Target, pyridoxamine 5'-phosphate oxidase (possibly one domain of it): MPTDTFRAIELLGRIPYGRVSASRRALPFTTVTRHLVLDDGRLMLRLHRGYDYHRALDGSVVAYEADNVNSGAADTWSVQFTGTARVAAPAAAERERFGATPRLADGEPFDPVFLRIEPEFVTLHWLTEVPAHHLAHSA
Starting binder, a nanobody of 116 residues: QVQLVESGGGLVRTGGSLRLSCAASGSTSDIFARKWYRQAPGLQREWIATITRFGSTTYASSVEGRFTGSRENEETVYLYLNNLEPEDTAVYYCEVRLLFSDVAYWGQGTQVTVSS

Here is the predicted structure of the unmutated complex.
């Protein structure tokens, strides 16, 4: 089934973080990123340059996932898509929307680097009618 | 292609209220978001509100609590301006963003003037 792309992208805009996955030297990796949904539904990611993941991501087809499963909500969702990531500078308004960076990344000063992705093959999943016991403990 | 018409502007006293309308025609099913901006004379255009196709809203801090956006249908969104102040005097513009498109569509604007 094709996903409801509009709904999926709107849901991504409600949360600040997701996980990007790609391959580096034939091995998969996943890392957490801060993201921003842009005004046209594309995503901008913010990573720490010192981790060097941006070099593997730039120009690569990546997978992206975000969800609200730890939010305590009765109905949870997950969104996943693929797309080509490219290093890009955010516009001034986009940088403002990202807000302040963390002060440190593994003890080093945080040094932001940004990538842009246009989502493709977007999939949205819902978990509904979750038993109350799970909601109480997962919050 | 999307065409936009803003309406509902006018002259109002401090403390008054207006309802602005943004009516879209054309490829309205592709609309990802509607955004309201304003531009006072001599100032840069200022984003004030975003209304998604599912009715979720966000606001600039300068208007939060006083302005309310709502989605009527795929063609029309409203912006309710309450407790207006002279500083709210501006031309108000609606922008439409289509999903994954570099092209933005704008209306011609509607003037709001708030008198003391």

The target is the enzyme that makes pyridoxal 5'-phosphate, the active form of vitamin B6. Residues in both chains are numbered sequentially from the first one shown, not by an antibody scheme. Nothing here was measured in a laboratory: the structures came from a prediction model, and each mutation was judged by how confident that model was in the interface.

The nanobody sat on a small, mixed surface of the target. A helix offered Thr5, Phe6, Ile9 and Glu10, largely a greasy patch with an acid at its edge. Beside it, a loop carried two more acids, Asp39 and Asp40, and led into a strand with Gly41 and Arg42. Arg116, on another strand, and the loop residues Glu118 and Pro119 completed the site.

All three binder loops took part. In CDR1, Phe32 lay against Phe6, Ile9, Asp39, Asp40 and Gly41, while Lys35 formed a salt bridge with Asp39. In CDR2, Arg53 rested on Phe6, and Phe54 covered Phe6, Arg7 and Glu10. In CDR3, Arg97 sat against Asp39 and Leu99 against Phe6. Phe100 was the most deeply engaged, touching Thr5, Ile9, Gly41, Arg42, Glu118 and Pro119, with its backbone hydrogen-bonded to Asp40 and Arg42. Asp102 made salt bridges with Arg42 and Arg116, though it also sat near the like-charged Asp40.

Each candidate below changed one or two binder residues in the working design, which was replaced only when a candidate was predicted to do better.

The first candidate put glycine in place of Ser56 in CDR2 and serine in place of Asp102 in CDR3. Together, the two mutations seemed to hurt predicted binding badly, and the working design stayed as it was. Ser56 had made only slight contact with the target's Glu10, whereas Asp102 had held Arg42 and Arg116. The model could no longer place this candidate with confidence, so its new contacts cannot be read. Serine carries no charge to pair with the two arginines, which may be the larger part of the loss, but the pair was not separated.

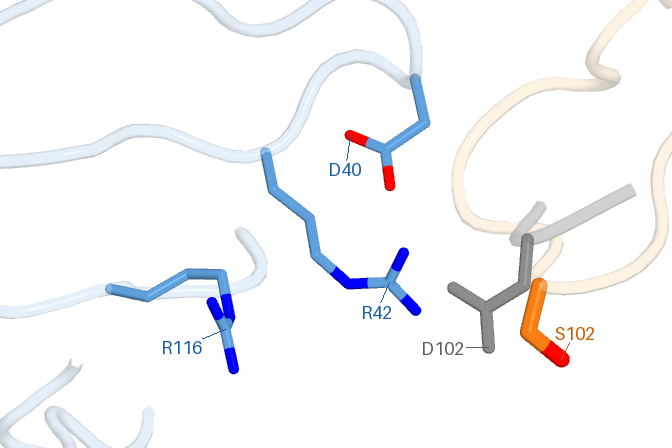
Serine in place of Asp102, with the old side chain in gray, the new one in orange and the target's Asp40, Arg42 and Arg116 in blue. Throughout, dashed lines are the polar contacts of just the one model drawn; the text counts only contacts that most of the models share.

Next came glutamate in place of Leu99, in CDR3. As a result, predicted affinity toward the target was lost, and by a wide margin; the mutation was dropped. Leu99 had rested against the target's Phe6, and with glutamate there the model no longer gave a trustworthy placement. A likely reason is that a charged side chain is a poor partner for a greasy aromatic one.

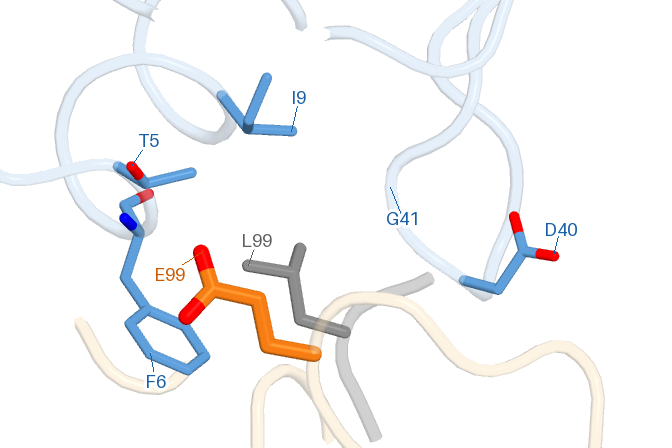
Glutamate in place of Leu99, laid onto the earlier design's pose, near the target's Thr5, Phe6, Ile9, Asp40 and Gly41.

The neighboring residue was changed in the following candidate: histidine in place of Leu98. For this target, the mutation was predicted to be unfavorable, and it was not kept. Leu98 had only grazed the target's Asp40, and His98 did the same. The contacts therefore do not explain the loss.

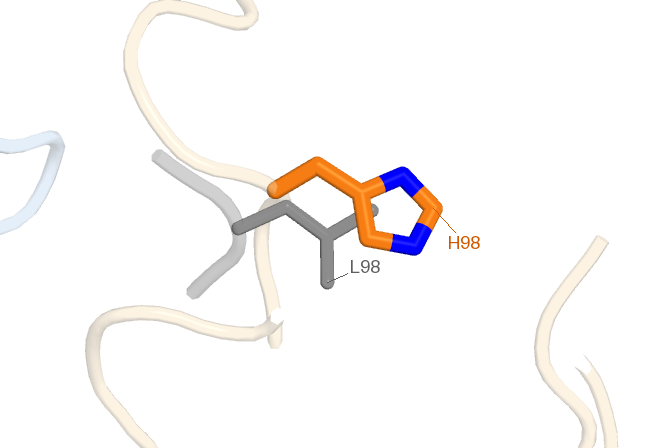
Histidine in place of Leu98, with no target residue close enough to be drawn.

Another candidate paired asparagine in place of Ser56 with glycine in place of Leu99. The two mutations together seemed to do serious harm to predicted binding, and the working design was retained. Ser56 had offered little more than a brush with Glu10, while Leu99 had covered Phe6. Confidence in the pose was lost again. Glycine has no side chain with which to cover Phe6, which would fit the result, although the asparagine may have contributed.

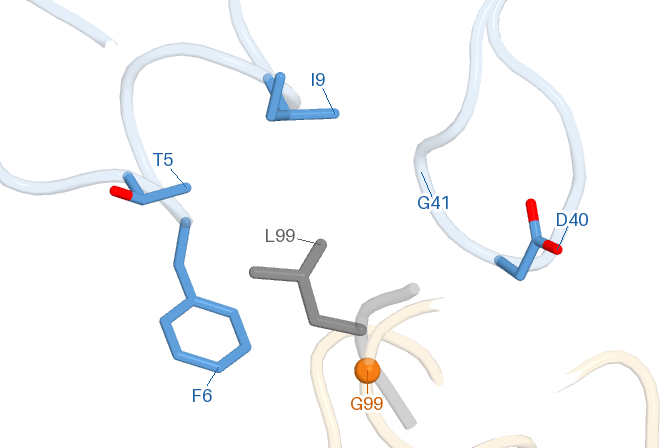
Glycine in place of Leu99, laid onto the earlier design's pose, near the target's Thr5, Phe6, Ile9, Asp40 and Gly41.

The next candidate returned to CDR3 with arginine in place of Asp102. As a result, predicted affinity was lost heavily, and the aspartate stayed. Asp102 had paired with the target's Arg42 and Arg116; no reliable pose remained after the change. The probable reason is charge: an arginine here would meet two target arginines with the same sign.

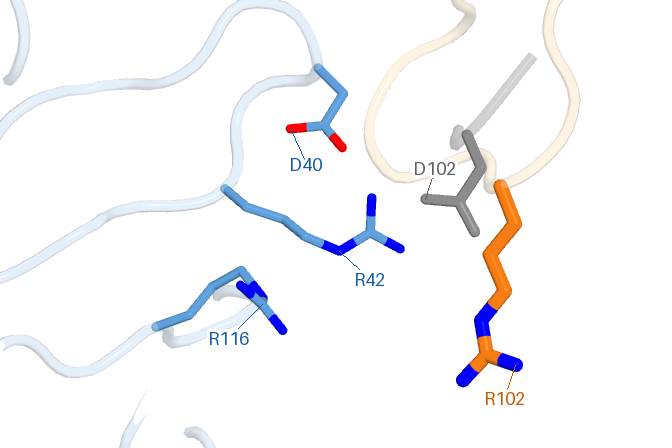
Arginine in place of Asp102, near the target's Asp40, Arg42 and Arg116.

At Leu98, a second mutation was tried: arginine. Against this target it was predicted to be unfavorable, and the working design did not change. One might have expected a positive side chain to suit nearby Asp40, but Arg98 made no lasting contact with the target. Elsewhere, the binder's Phe32 lost its contacts with Asp39 and Asp40, and Phe100 lost Thr5. Why the change disturbed those neighbors is not evident from the contacts.

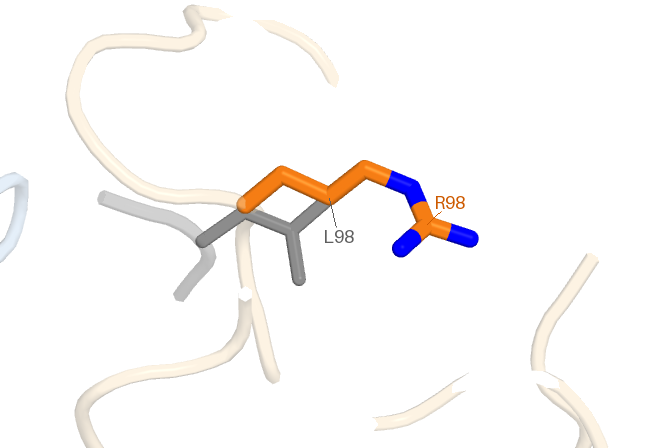
Arginine in place of Leu98, with no target residue close enough to be drawn.

In CDR1, the next candidate had histidine in place of Phe32. The change seemed to hurt predicted binding, so phenylalanine was kept. Phe32 had spread over Phe6, Ile9, Asp39, Asp40 and Gly41; His32 kept Ile9, Asp40 and Gly41 but lost Phe6 and Asp39. Histidine is more polar than phenylalanine, which may make it a weaker partner for the greasy part of this surface.

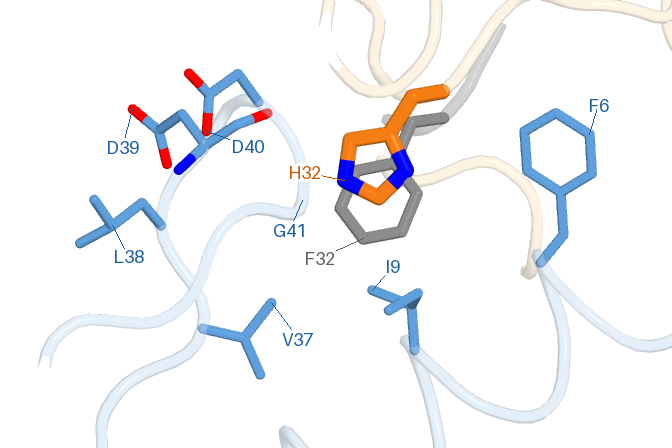
Histidine in place of Phe32, near the target's Phe6, Ile9, Val37, Leu38, Asp39, Asp40 and Gly41.

Glycine in place of Asp102 followed. With it, some predicted affinity toward the target was lost, and the mutation was not carried forward. Gly102 had no steady contact with the target, so the salt bridges to Arg42 and Arg116 were gone. Nearby, the binder's Phe100 no longer touched Arg42 or Glu118, while its Arg97 gained a contact with Asp40. The missing negative charge probably accounts for at least part of the loss.

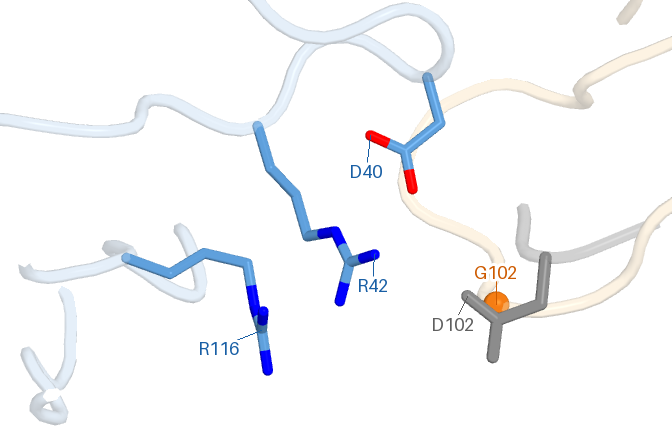
Glycine in place of Asp102, near the target's Asp40, Arg42 and Arg116.

The same position then received glutamine. Glutamine in place of Asp102 was predicted to be strongly unfavorable for this target, and the aspartate remained. The model lost confidence in the pose. Glutamine is polar but uncharged, so it could not restore the salt bridges. Why it fared worse than glycine is not something the contacts reveal.

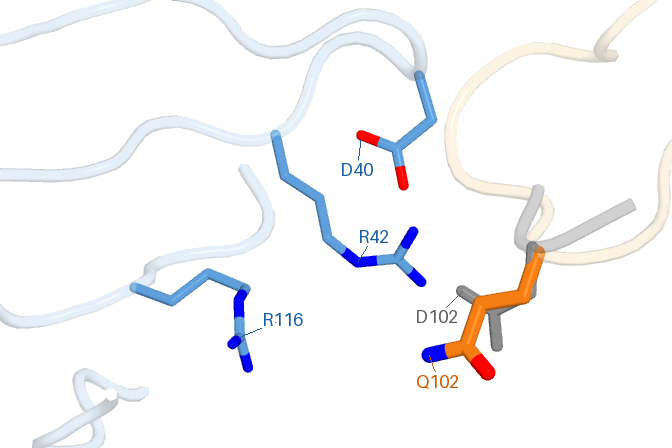
Glutamine in place of Asp102, near the target's Asp40, Arg42 and Arg116.

A double candidate carried leucine in place of Arg53, in CDR2, and methionine in place of Phe100, in CDR3. The pair seemed to hurt predicted binding badly, and neither mutation was kept. Arg53 had rested on Phe6, and Phe100 had filled the middle of the site from Thr5 to Pro119. No dependable pose was left to compare. Losing the broad aromatic ring of Phe100 is a plausible cause, but the two changes cannot be told apart.

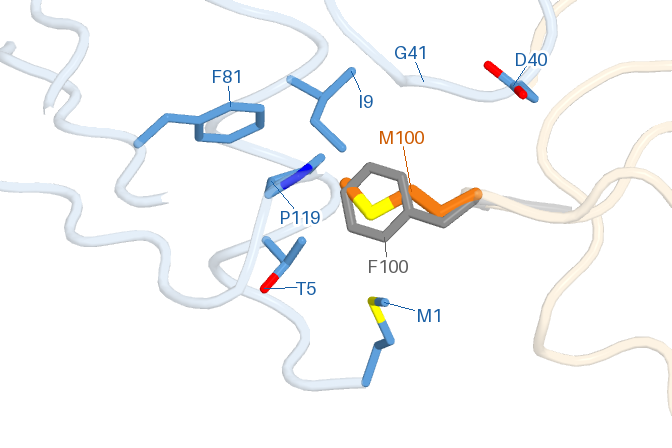
Methionine in place of Phe100, near the target's Met1, Thr5, Ile9, Asp40, Gly41, Phe81 and Pro119.

Arginine in place of Asp102 was next combined with glutamate in place of its neighbor Val103. As a result of the two mutations, predicted affinity was largely lost, and the working design stood. Val103 had made no steady contact with the target, and the new pose was again unreliable. The arginine alone had already done similar damage, so like charge facing Arg42 and Arg116 remains the simplest explanation. At the least, the added glutamate did not rescue it.

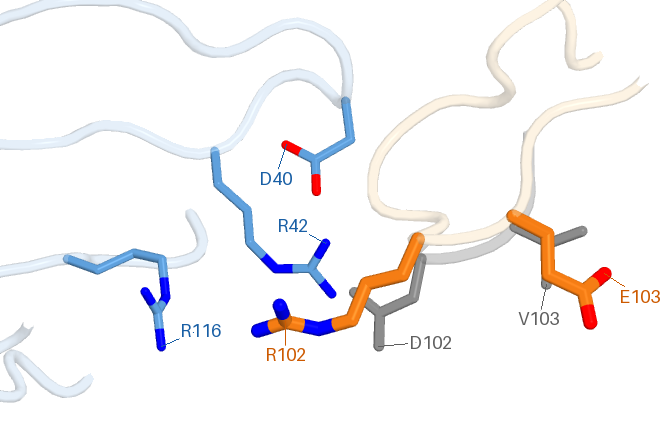
Arginine in place of Asp102 and glutamate in place of Val103, near the target's Asp40, Arg42 and Arg116.

Back in CDR1, asparagine in place of Asp30 was tried. For this target, the mutation was predicted to be favorable, and it was carried forward into the working design. Both the old aspartate and the new asparagine only skimmed the target's Phe6. The mutation removes a negative charge, but the contacts do not show why that should help.

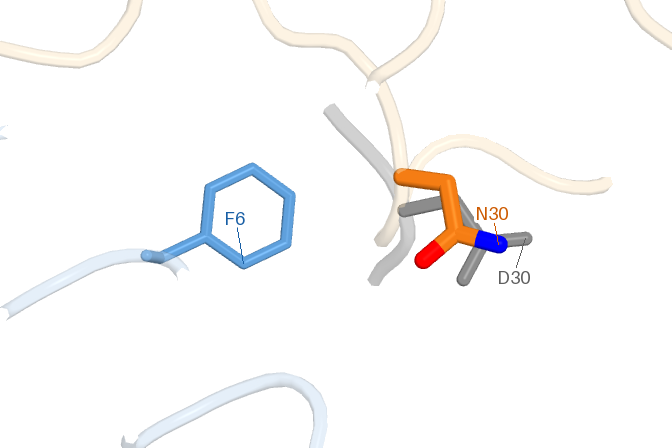
Asparagine in place of Asp30, near the target's Phe6.

On this updated design, tyrosine in place of Arg53 was paired with arginine in place of Asp102. Together they seemed to hurt predicted binding badly, and both were dropped. Arg53 had touched Phe6, and Asp102 had bridged to Arg42 and Arg116; the model could not settle on a pose for the candidate. The reversed charge at 102 had failed before and may well explain this result too, which leaves the merit of Tyr53 unknown.

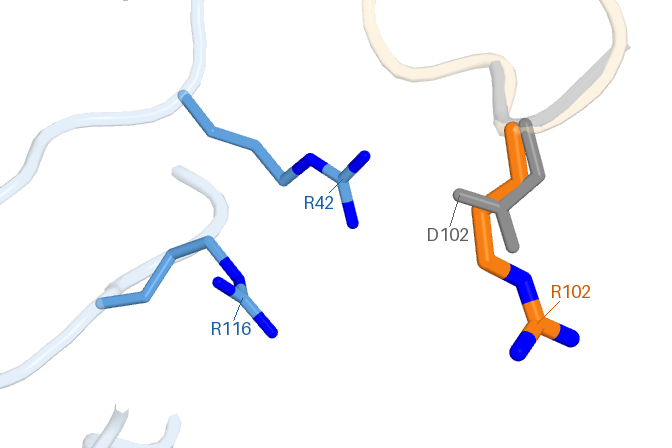
Arginine in place of Asp102, near the target's Arg42 and Arg116.

The next candidate had histidine in place of Arg34, in CDR1. With this mutation, predicted affinity toward the target was gained, and His34 joined Asn30 in the working design. Neither the arginine nor the histidine made steady contact with the target. The benefit may therefore be indirect, but the contacts do not explain it.

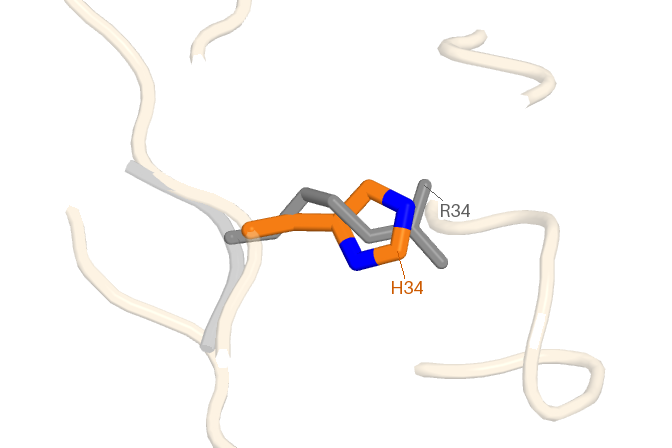
Histidine in place of Arg34, with no target residue close enough to be drawn.

Glutamine in place of Phe100 tested the center of CDR3. Against this target, the mutation was predicted to be strongly unfavorable, and phenylalanine stayed. Here the new contacts could be read. The backbone hydrogen bonds to Asp40 and Arg42 survived, the side chain still lay against Glu118, and it gained a hydrogen bond to the backbone of Pro119. What vanished was the packing against Thr5, Ile9, Gly41, Arg42 and Pro119. It seems that one new polar contact did not make up for the lost greasy, aromatic surface.

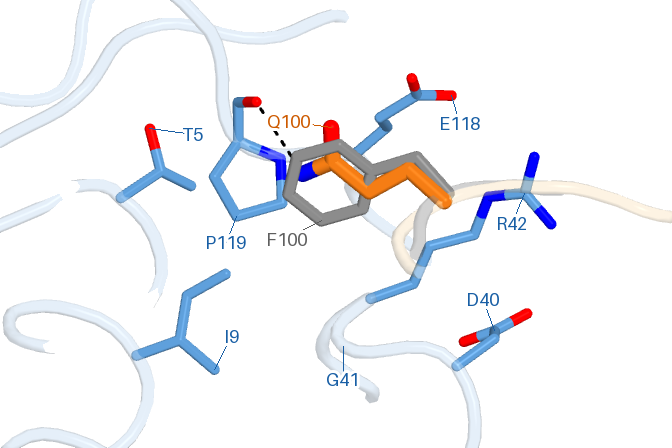
Glutamine in place of Phe100, near the target's Thr5, Ile9, Asp40, Gly41, Arg42, Glu118 and Pro119.

Its neighbor was changed next, with tryptophan in place of Ser101. The mutation seemed to hurt predicted binding, and serine was kept. Ser101 had made only glancing contact with the target's Asp40 and Arg42, and Trp101 did no more. The much larger side chain thus gained no extra hold, though this alone does not explain a loss.

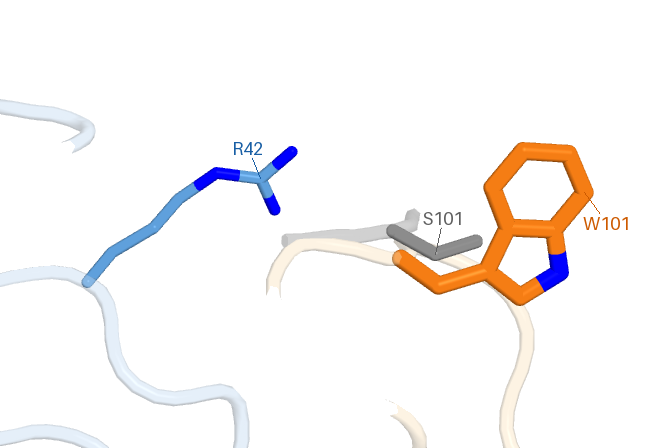
Tryptophan in place of Ser101, near the target's Arg42.

Another candidate joined methionine in place of Phe32, in CDR1, with asparagine in place of Thr52, in CDR2. As a result of the pair, predicted affinity was gained, and both mutations entered the working design. Phe32 had by then been touching Phe6, Ile9, Val37, Asp39, Asp40 and Gly41; Met32 kept only Phe6, Asp40 and Gly41. Position 52 had no steady contact before or after, while the binder's Phe54 gained Ile9. Methionine is nonpolar, so it may suit Phe6 better than histidine did, but the gain cannot be assigned to either mutation.

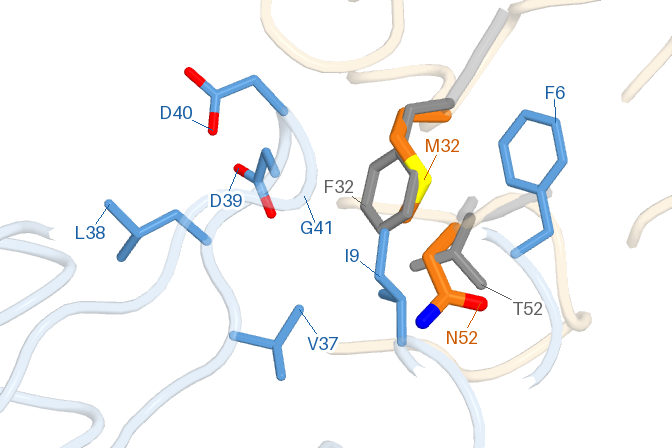
Methionine in place of Phe32 and asparagine in place of Thr52, near the target's Phe6, Ile9, Val37, Leu38, Asp39, Asp40 and Gly41.

That candidate was the overall best. It carried Asn30, Met32, His34 and Asn52, and was predicted to be far better than the starting nanobody, with a confidently modeled interface.

Final design: QVQLVESGGGLVRTGGSLRLSCAASGSTSNIMAHKWYRQAPGLQREWIATINRFGSTTYASSVEGRFTGSRENEETVYLYLNNLEPEDTAVYYCEVRLLFSDVAYWGQGTQVTVSS

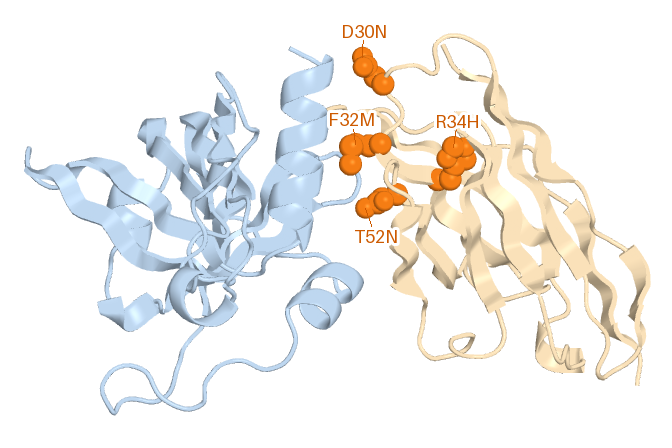
The whole final complex, with the target in pale blue, the binder in pale orange and the side chains that differ from the start as orange spheres.

Taken together, the predictions favor a binder that meets this target with greasy side chains in the middle and well-placed charges around them. Phe100 carried the center: glutamine there lost most of the packing and was far worse, and methionine failed too, though alongside a change at Arg53. The predictions favor a large aromatic side chain at that position. At 99, they favor a nonpolar side chain such as leucine to cover the target's Phe6; glutamate failed on its own, and glycine failed in company. Position 32 also appears to want a nonpolar side chain, since histidine was worse and methionine was accepted, if only together with Asn52. Phe54 covers Phe6, Ile9 and Glu10 in the final model, but was never varied.

For charge, position 102 calls for a negative side chain facing the target's arginines. Glycine, glutamine and arginine each did worse alone, and serine failed as part of a pair. In the final model Asp102 still bridges to Arg42, though no longer to Arg116. On the acidic side of the site, Lys35 pairs with Asp39 and Arg97 with Asp40. That pairing makes chemical sense, but neither residue was tested.

What the predictions advise against is polar or charged groups facing Phe6, loss of the acid at 102, and extra bulk at 101. They also disfavor histidine or arginine at 98, for reasons the contacts leave open. Finally, the gains from Asn30 and His34 came with little or no direct contact, a reminder that residues at the edge of an interface can be worth varying even when the model cannot say why.